The target was a Sel1 repeat family protein from the PVC group.

Target sequence: MGARESELTKLRKRAEAGDASTQYQLGCMYYEGQGVERDYAEALKWYRLAAAQGHNSGLCDVGYCYRNGHGVEQDYAKAIPYYQQAADQGCPTGAFWLAYAYEYGQGVKKDIKKAKHWYQIARSRGDDDAAAALQRLGDE

Starting minibinder sequence: SEEFTLEESEEALRQLLASGKISEEEFADLIIAVRVTHAQEANGEPPGDDPEPSSSDGPPYPAMSRKELSEVLRERQRQQ

Predicted complex (target, then binder):
């Protein structure tokens, strides 16, 4: 009981001190309800702090929260800059979701050429879902 | 010029947050928009297509030019 409380308290202190990886970890704990009661708004608060420091998974998960309305009003357009910055930083997941947004017109005007461009970048960075998407979008 | 550099924009945003003139949510959305816009101009990439209009009033920050973002920051600095 006290040991679990102490561990959460230590994690929170590191996150409050500005450690981006710990901020992201704390966000995930609230998002999943791991060791705390699930709370999407609290998860998003920590994800935003990590994202503001350029943390790739934090950027992608803020985008995901906007895309799905978790802890915030659903808004495809507001997800886009988070995916864009992650993609610019080399994150394959960010590039994938940006491509997906262009393929289906989610928060951006549908544009298959831009979708293929970002899927190709995501694939080159190891994203298997992007590889599958490029096969589906083949010109043959 | 009237446009903020990336560093000027980031510093302005930090000061606005610290003074309580913007929320943490606004800070995150604005600092990401500033970085994305600056990176696109620095790389010579065409600006992104206009996003789909959101349910929120006004255009989302990713649709704003660097000049427009600079004006948003100046306006927030003038409040109070």

All structures and binding outcomes here were predicted by a model, and experiments might show otherwise.

## Variant 1: positions 29 and 56

Substituting aspartate 29 to alanine and serine 56 to methionine was predicted to hinder binding severely. In the starting design, which remained the template, binder Asp29 on helix 2 hydrogen-bonded to target Tyr66 and Tyr82, while binder loop residue Ser56 had no stable contact. The variant could not be placed reliably on the target. Loss of the carboxylate that engaged the tyrosines was a plausible cause, although neither substitution was tested alone.

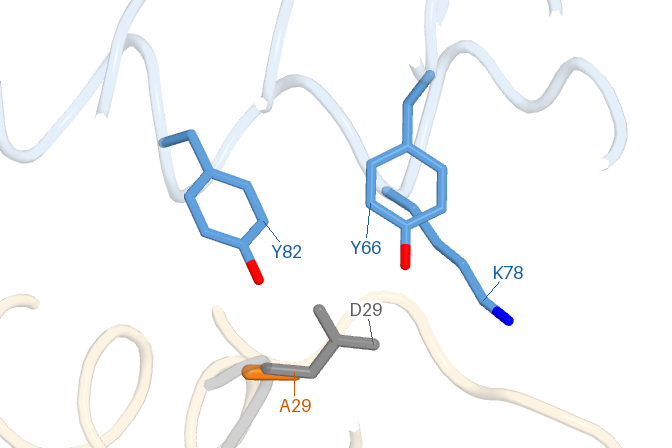
Aspartate 29 to alanine, with the old side chain in gray, the new one in orange, and target Tyr66, Lys78 and Tyr82 in blue. Only one of the repeated predictions is pictured each time, with dashes for its possible hydrogen bonds; the description keeps to bonds found in a majority of the models.

## Variant 2: position 35

With arginine 35 changed to glutamine, modelled target engagement was greatly reduced, and the template was kept. Binder Arg35, on helix 2, had hydrogen-bonded to the backbone of target Ala52 and rested against target Gln85. With glutamine, no dependable binding arrangement emerged, suggesting that the reach or charge of arginine was needed here.

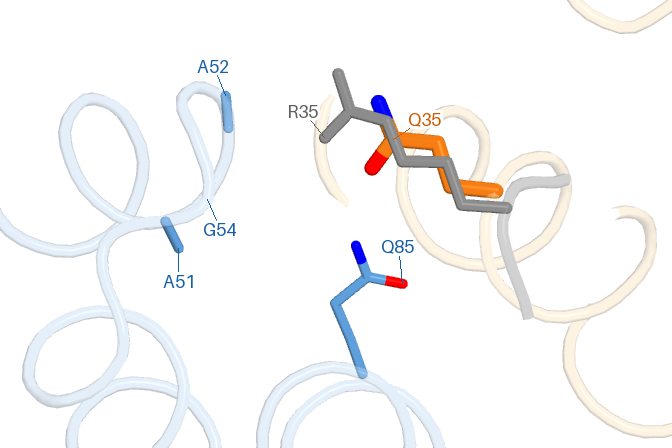
Arginine 35 to glutamine, shown with target Ala51, Ala52, Gly54 and Gln85.

## Variant 3: position 49

The aspartate 49 to asparagine variant was predicted to engage the target more strongly than the template did. Binder loop residue Asp49 had formed a salt bridge with target Lys114 but lay near the like charge of target Asp111. Neutral Asn49 instead contacted target Ile80 and hydrogen-bonded to Gln84 and, through its own backbone, Tyr102. Further along the loop, the binder gained contacts with target Val108, Gln74 and Glu73. Relief of local repulsion and a better seated loop may have outweighed the lost salt bridge. This variant became the template.

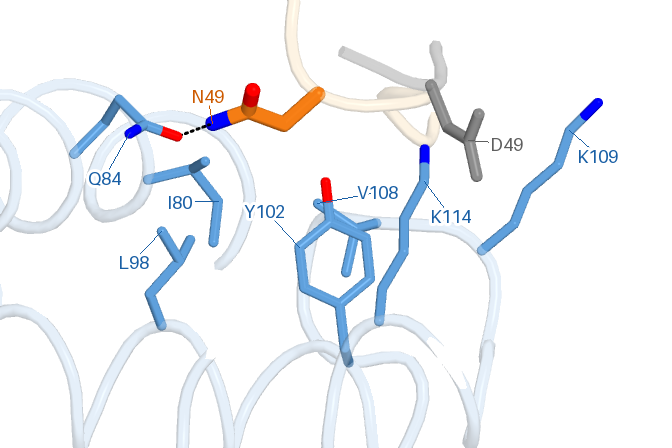
Aspartate 49 to asparagine, among target residues including Ile80, Gln84, Tyr102 and Lys114.

## Variant 4: positions 56 and 57

After substitution of serine 56 to asparagine and aspartate 57 to histidine, the computed grip on the target was looser than before. In the template, binder Ser56 lay against target Glu73 and hydrogen-bonded to Asp75 and Lys78, and the backbone of binder Asp57 bonded to the same lysine. Neither replacement held a lasting contact, and binder Glu52 lost its hold on target Gly107. The loop appeared to fit less well, though either substitution could have been responsible. Both were discarded.

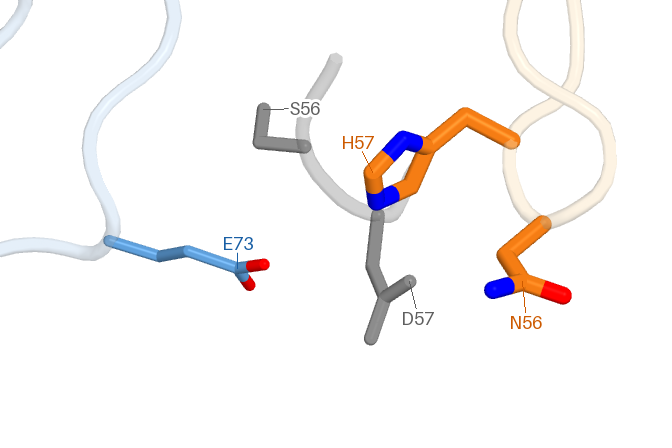
Serine 56 to asparagine and aspartate 57 to histidine near target Glu73, with the previous binder superimposed on the new pose.

## Variant 5: position 52

For this binder, glutamate 52 to glutamine was predicted to be roughly binding-neutral. Both residues made a backbone-to-backbone hydrogen bond with target Gly107 and lay along target Gly107, Val108 and Lys109. These interactions do not require a negative charge, which probably explained the tolerance. The template retained glutamate.

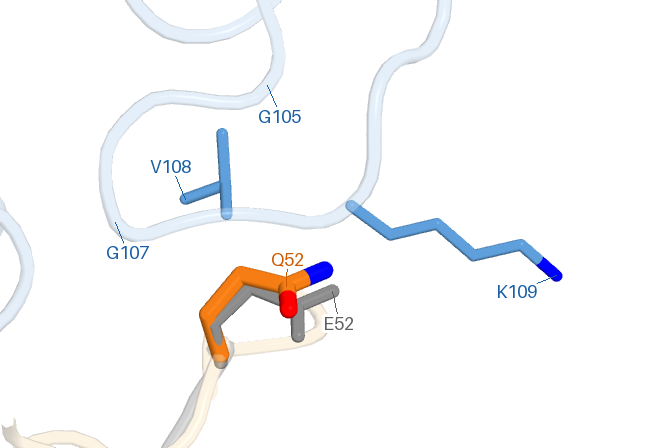
Glutamate 52 to glutamine, beside target Gly107, Val108 and Lys109.

## Variant 6: positions 50 and 52

The combined effect of aspartate 50 to leucine and glutamate 52 to tyrosine was a large reduction in predicted engagement. Binder Asp50, although close to target Asp111, had made a salt bridge with target Lys114 and a main-chain hydrogen bond with Lys109. Binder Glu52 had held the same target loop at Gly107. The variant yielded no credible complex and was set aside. Leucine cannot form the salt bridge, but the bulky tyrosine may also have interfered.

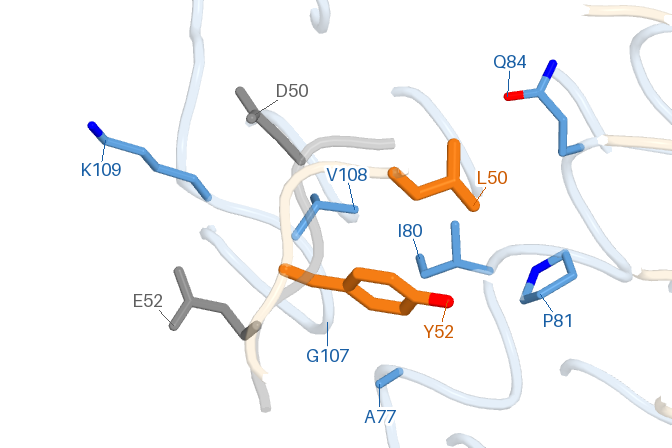
Aspartate 50 to leucine and glutamate 52 to tyrosine, with target residues including Ile80, Gly107, Val108 and Lys109.

## Variant 7: position 51

In the model, the proline 51 to leucine variant engaged the target more strongly than the template did. Binder Pro51 had only grazed target Gly107 and Val108, whereas leucine reached Ala77 and Ile80 on a target helix. Covering this nonpolar patch probably helped, as might freeing the backbone from the proline ring. Binder Asp50 also gained a hydrogen bond to target Tyr102 and binder Glu24 met target Leu49, while binder Val36 lost contact with target Gln85. The substitution was carried forward.

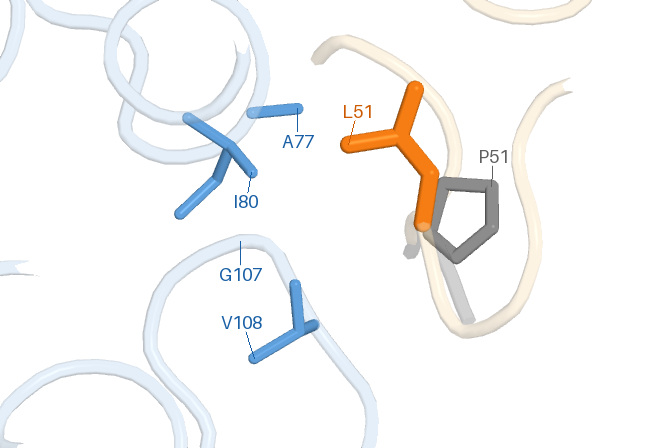
Proline 51 to leucine, shown with target Ala77, Ile80, Gly107 and Val108.

## Variant 8: positions 32 and 36

Changing isoleucine 32 to lysine and valine 36 to histidine left the predicted grip far looser. The original residues sat one turn apart on binder helix 2. Ile32 nestled among target Leu59, Pro81, Tyr82 and Gln85, and binder Val36 met target Pro81 and Gln84. No reliable pose was found for the variant, plausibly because charged or polar groups are costly to bury against this largely nonpolar surface. The template was unchanged.

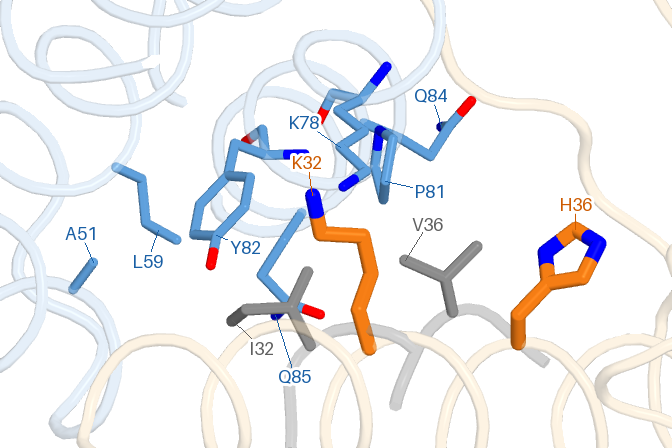
Isoleucine 32 to lysine and valine 36 to histidine, overlaid on the earlier pose near target Leu59, Pro81, Tyr82, Gln84 and Gln85.

## Variant 9: positions 17 and 49

Together, leucine 17 to phenylalanine and asparagine 49 to glutamate were predicted to help binding. On binder helix 1, Leu17 had made no persistent contact, but the larger phenylalanine reached target Leu49. Binder Asn49 by now only brushed target Tyr102 and Lys114, so little was given up when glutamate made no stable contact. Binder Glu24 shifted from target Leu49 to a salt bridge with target Arg48. The aromatic contact and this bridge offered a likely explanation, though the substitutions were not separated. Both entered the template.

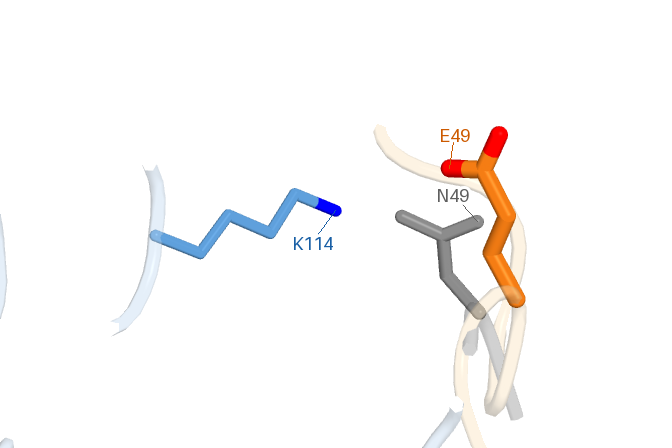
Asparagine 49 to glutamate, shown with target Lys114.

## Variant 10: positions 17 and 50

On changing phenylalanine 17 to leucine and aspartate 50 to tyrosine, computed engagement fell far below that of the template, which was retained. Binder residue 17 lost its contact with target Leu49, and binder Glu24 lost its bridge to target Arg48. Binder Tyr50 settled against target Ile80 and Val108, giving up the aspartate's hydrogen bonds to target Tyr102 and Lys109 and its salt bridge with Lys114. The new nonpolar contact apparently did not compensate, but the decline could not be assigned to one site.

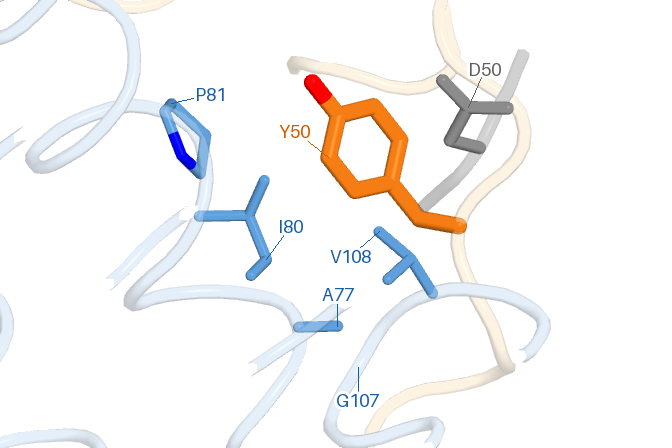
Aspartate 50 to tyrosine near target Ala77, Ile80 and Val108, with the previous binder superimposed on the new pose.

## Variant 11: position 51

The leucine 51 to serine variant was expected to engage the target less strongly than the template did. Binder Leu51 had covered target Ala77 and Ile80, whereas the small, polar serine only skimmed target Gly107. Binder Ser56 regained a hydrogen bond to target Lys78, evidently without offsetting the loss. Because serine also lacks a ring, the result suggested that leucine's advantage over proline came mainly from hydrophobic contact. Leucine was kept.

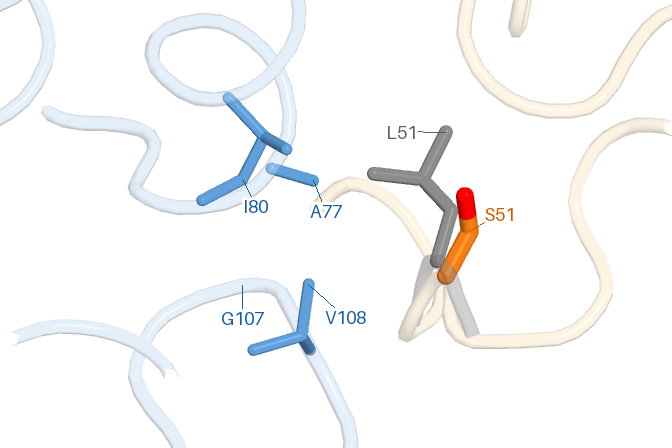
Leucine 51 to serine, beside target Ala77, Ile80, Gly107 and Val108.

## Variant 12: positions 31 and 36

With isoleucine 31 changed to tryptophan and valine 36 to isoleucine, the modelled grip was looser than before. Binder Ile31 had contacted target Ala52, and tryptophan added a hydrogen bond to that residue's backbone and contacts with target Gly54, Leu59 and Gln85. However, the binder shifted, and its residue 36 lost contact with target Pro81, Gln84 and Gln85. Despite some gains elsewhere, the polar links from binder Glu24, Arg35 and Asp50 to target Arg48, Ala52 and Tyr102, respectively, were broken. Added bulk on helix 2 may have displaced the interface. Neither substitution was adopted.

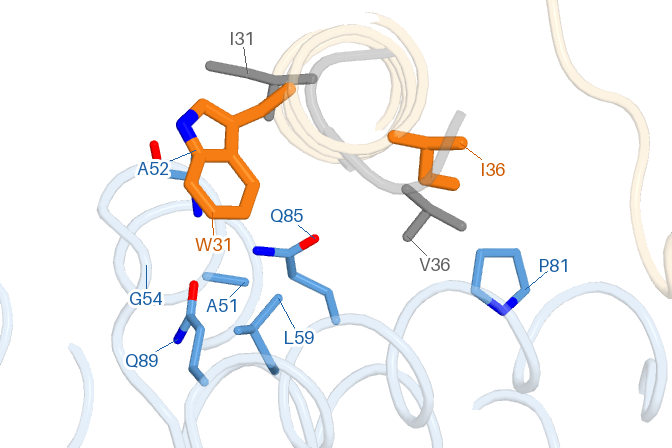
Isoleucine 31 to tryptophan and valine 36 to isoleucine, with target residues including Ala52, Gly54, Leu59, Pro81 and Gln85.

## Variant 13: positions 32 and 36

Substituting isoleucine 32 to tyrosine and valine 36 to asparagine was predicted to hinder binding greatly, so the template stood. The original aliphatic pair had covered the surface around target Pro81, and the variant had no well-defined position on the target. Tyrosine may have been too large, or asparagine too polar. As in variant 8, the two positions changed together and their effects could not be distinguished.

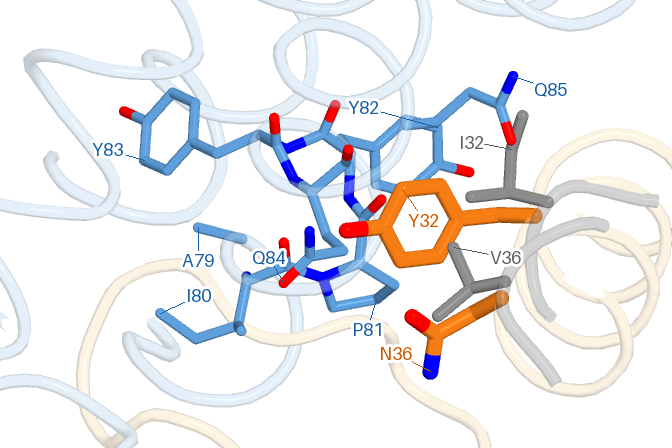
Isoleucine 32 to tyrosine and valine 36 to asparagine, overlaid on the earlier pose near target Pro81, Tyr82, Gln84 and Gln85.

## Variant 14: positions 24 and 62

The effect of glutamate 24 to alanine with proline 62 to isoleucine was reduced engagement in the model. Binder Glu24, on helix 2, had lain against target Lys45 and formed a salt bridge with Arg48, whereas alanine made only glancing contacts there. Binder loop residue 62 touched target Pro81 both before and after, and binder Phe27 gained contact with target Leu49. Removing an acid from this basic patch seemed the likelier cause, although a cost from isoleucine was not excluded. The pair was not carried forward.

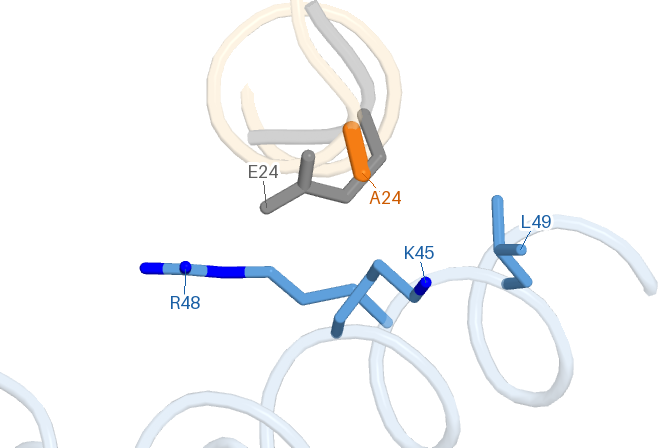
Glutamate 24 to alanine, shown with target Lys45, Arg48 and Leu49.

## Variant 15: positions 32 and 62

The variant combining isoleucine 32 to valine and proline 62 to alanine was predicted to engage the target more strongly than the template did, and replaced it. Binder Val32 stayed against target Pro81 and Tyr82 but no longer reached Leu59 or Gln85. Binder Ala62 preserved the contact with target Pro81. Both side chains were smaller and still nonpolar, but the contacts did not explain the improvement.

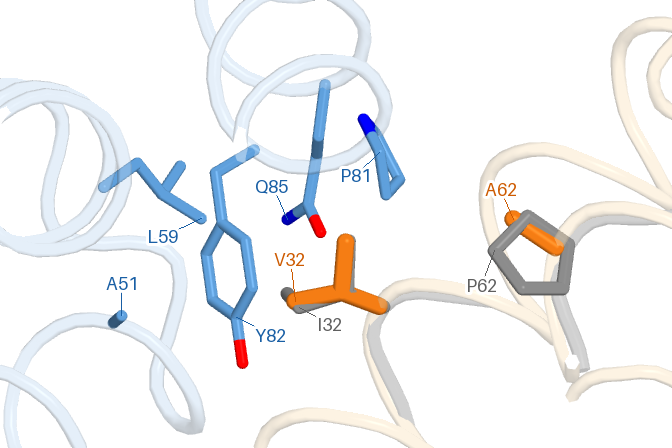
Isoleucine 32 to valine and proline 62 to alanine, near target Leu59, Pro81, Tyr82 and Gln85.

## Variant 16: position 25

After substitution of glutamate 25 to aspartate, the computed grip was not appreciably tighter or looser. On binder helix 2, the shorter acid still touched target Arg48 but lost the salt bridge to it, while binder Ser56 gained a hydrogen bond to target Lys78. Either the bridge contributed little or the changes offset each other. The template kept glutamate.

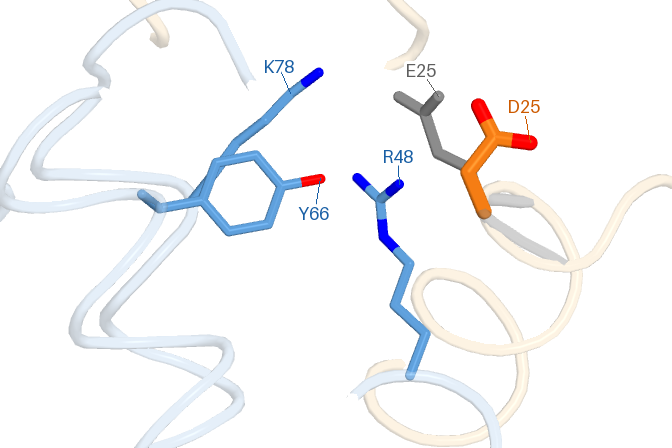
Glutamate 25 to aspartate, shown with target Arg48, Tyr66 and Lys78.

## Variant 17: position 52

Glutamate 52 to leucine was essentially binding-neutral in the model and was not adopted. Leucine preserved the main-chain hydrogen bond to target Gly107 and the contacts from Gly107 to Lys109, and binder Val32 picked up target Gln85. Together with the glutamine variant, this suggested that position 52 contributed mainly through its backbone.

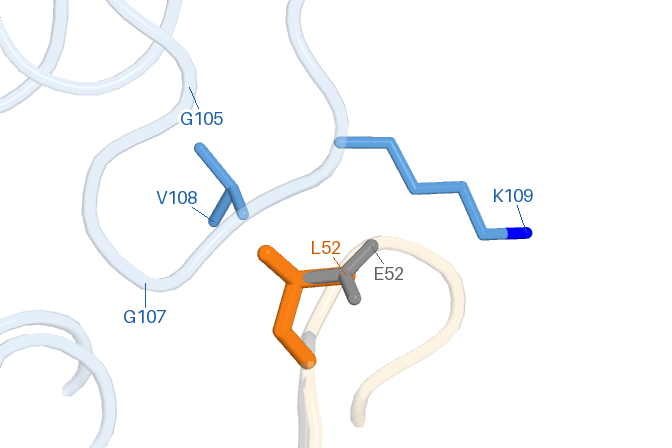
Glutamate 52 to leucine, beside target Gly107, Val108 and Lys109.

## Variant 18: position 56

With serine 56 changed to tyrosine, predicted engagement was reduced relative to the template. Binder Ser56 had fitted against target Glu73 and Asp75, bonding to the latter through both its hydroxyl and its backbone. Tyrosine made only marginal contact with either residue. Its ring probably held the hydroxyl too far out and prevented a close approach by the loop. Serine was retained.

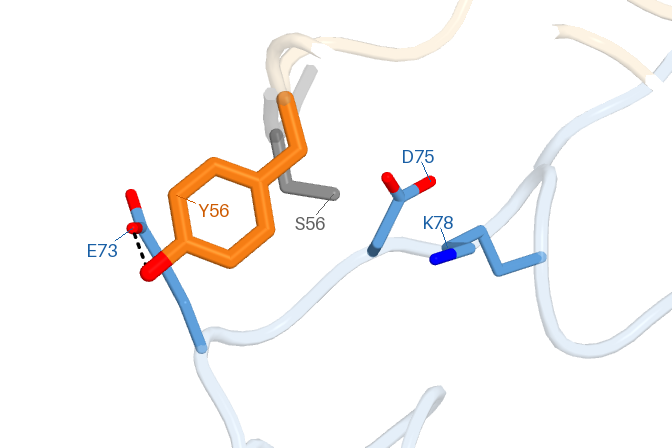
Serine 56 to tyrosine, shown with target Glu73, Asp75 and Lys78.

## Variant 19: positions 51 and 52

Changing leucine 51 to valine and glutamate 52 to proline made the modelled grip far looser, and neither substitution was kept. Binder Val51 scarcely reached target Ile80, on which leucine had rested. Binder Pro52 lost the backbone hydrogen bond to target Gly107 and the contact with Lys109. Binder Ser55 and Ser56 also lost their links to target Gln74 and Glu73, respectively. Proline lacks an amide hydrogen and restricts the backbone, so it may have unseated the loop together with the shorter valine.

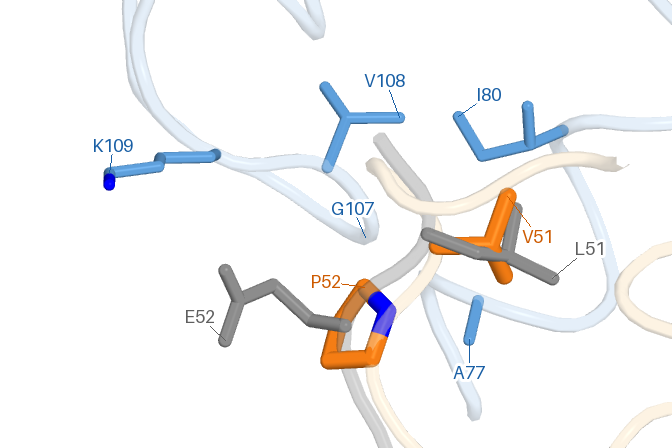
Leucine 51 to valine and glutamate 52 to proline, near target Ala77, Ile80, Gly107, Val108 and Lys109.

## Final design and target preferences

Variant 15 was the best design overall, ranking far above the start with a confidently predicted interface. Its net substitutions were leucine 17 to phenylalanine, isoleucine 32 to valine, aspartate 49 to glutamate, proline 51 to leucine and proline 62 to alanine.

Final sequence: SEEFTLEESEEALRQLFASGKISEEEFADLIVAVRVTHAQEANGEPPGEDLEPSSSDGPPYAAMSRKELSEVLRERQRQQ

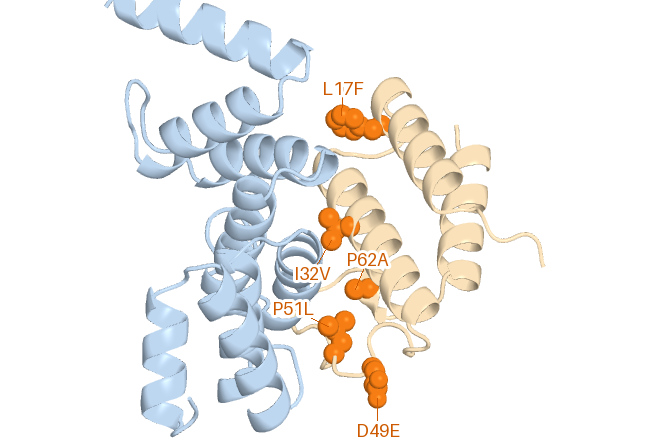
The final complex, with the target in pale blue, the binder in pale orange and side chains that differ from the start as orange spheres.

The predictions favored a binder that held the target with both its helices and its long loop. On helix 2, they preferred compact aliphatic residues at positions 32 and 36 around target Pro81, with isoleucine at 31 against target Ala52. The favored polar contacts were binder Arg35 to the backbone of target Ala52, binder Asp29 to target Tyr66 and Tyr82, and an acid at position 24 facing target Lys45 and Arg48. Either acid served at position 25. On helix 1, phenylalanine at 17 added contact with target Leu49. Except at positions 25 and 35, these preferences rested on paired substitutions.

In the binder loop, the predictions favored leucine at 51 to reach target Ile80, a small hydrogen-bonding serine at 56 against target Asp75 and, on paired evidence, aspartate at 50 for target Tyr102 and Lys114. Position 52 accepted glutamate, glutamine or leucine, each of which kept the backbone bond to target Gly107. The predictions argued against aspartate at 49, shorter side chains at 51, larger ones at 56 and glutamine at 35. They also disfavored combinations that put proline at 52, removed the aspartate at 29 or 50, or brought bulky or polar residues onto the nonpolar face of helix 2.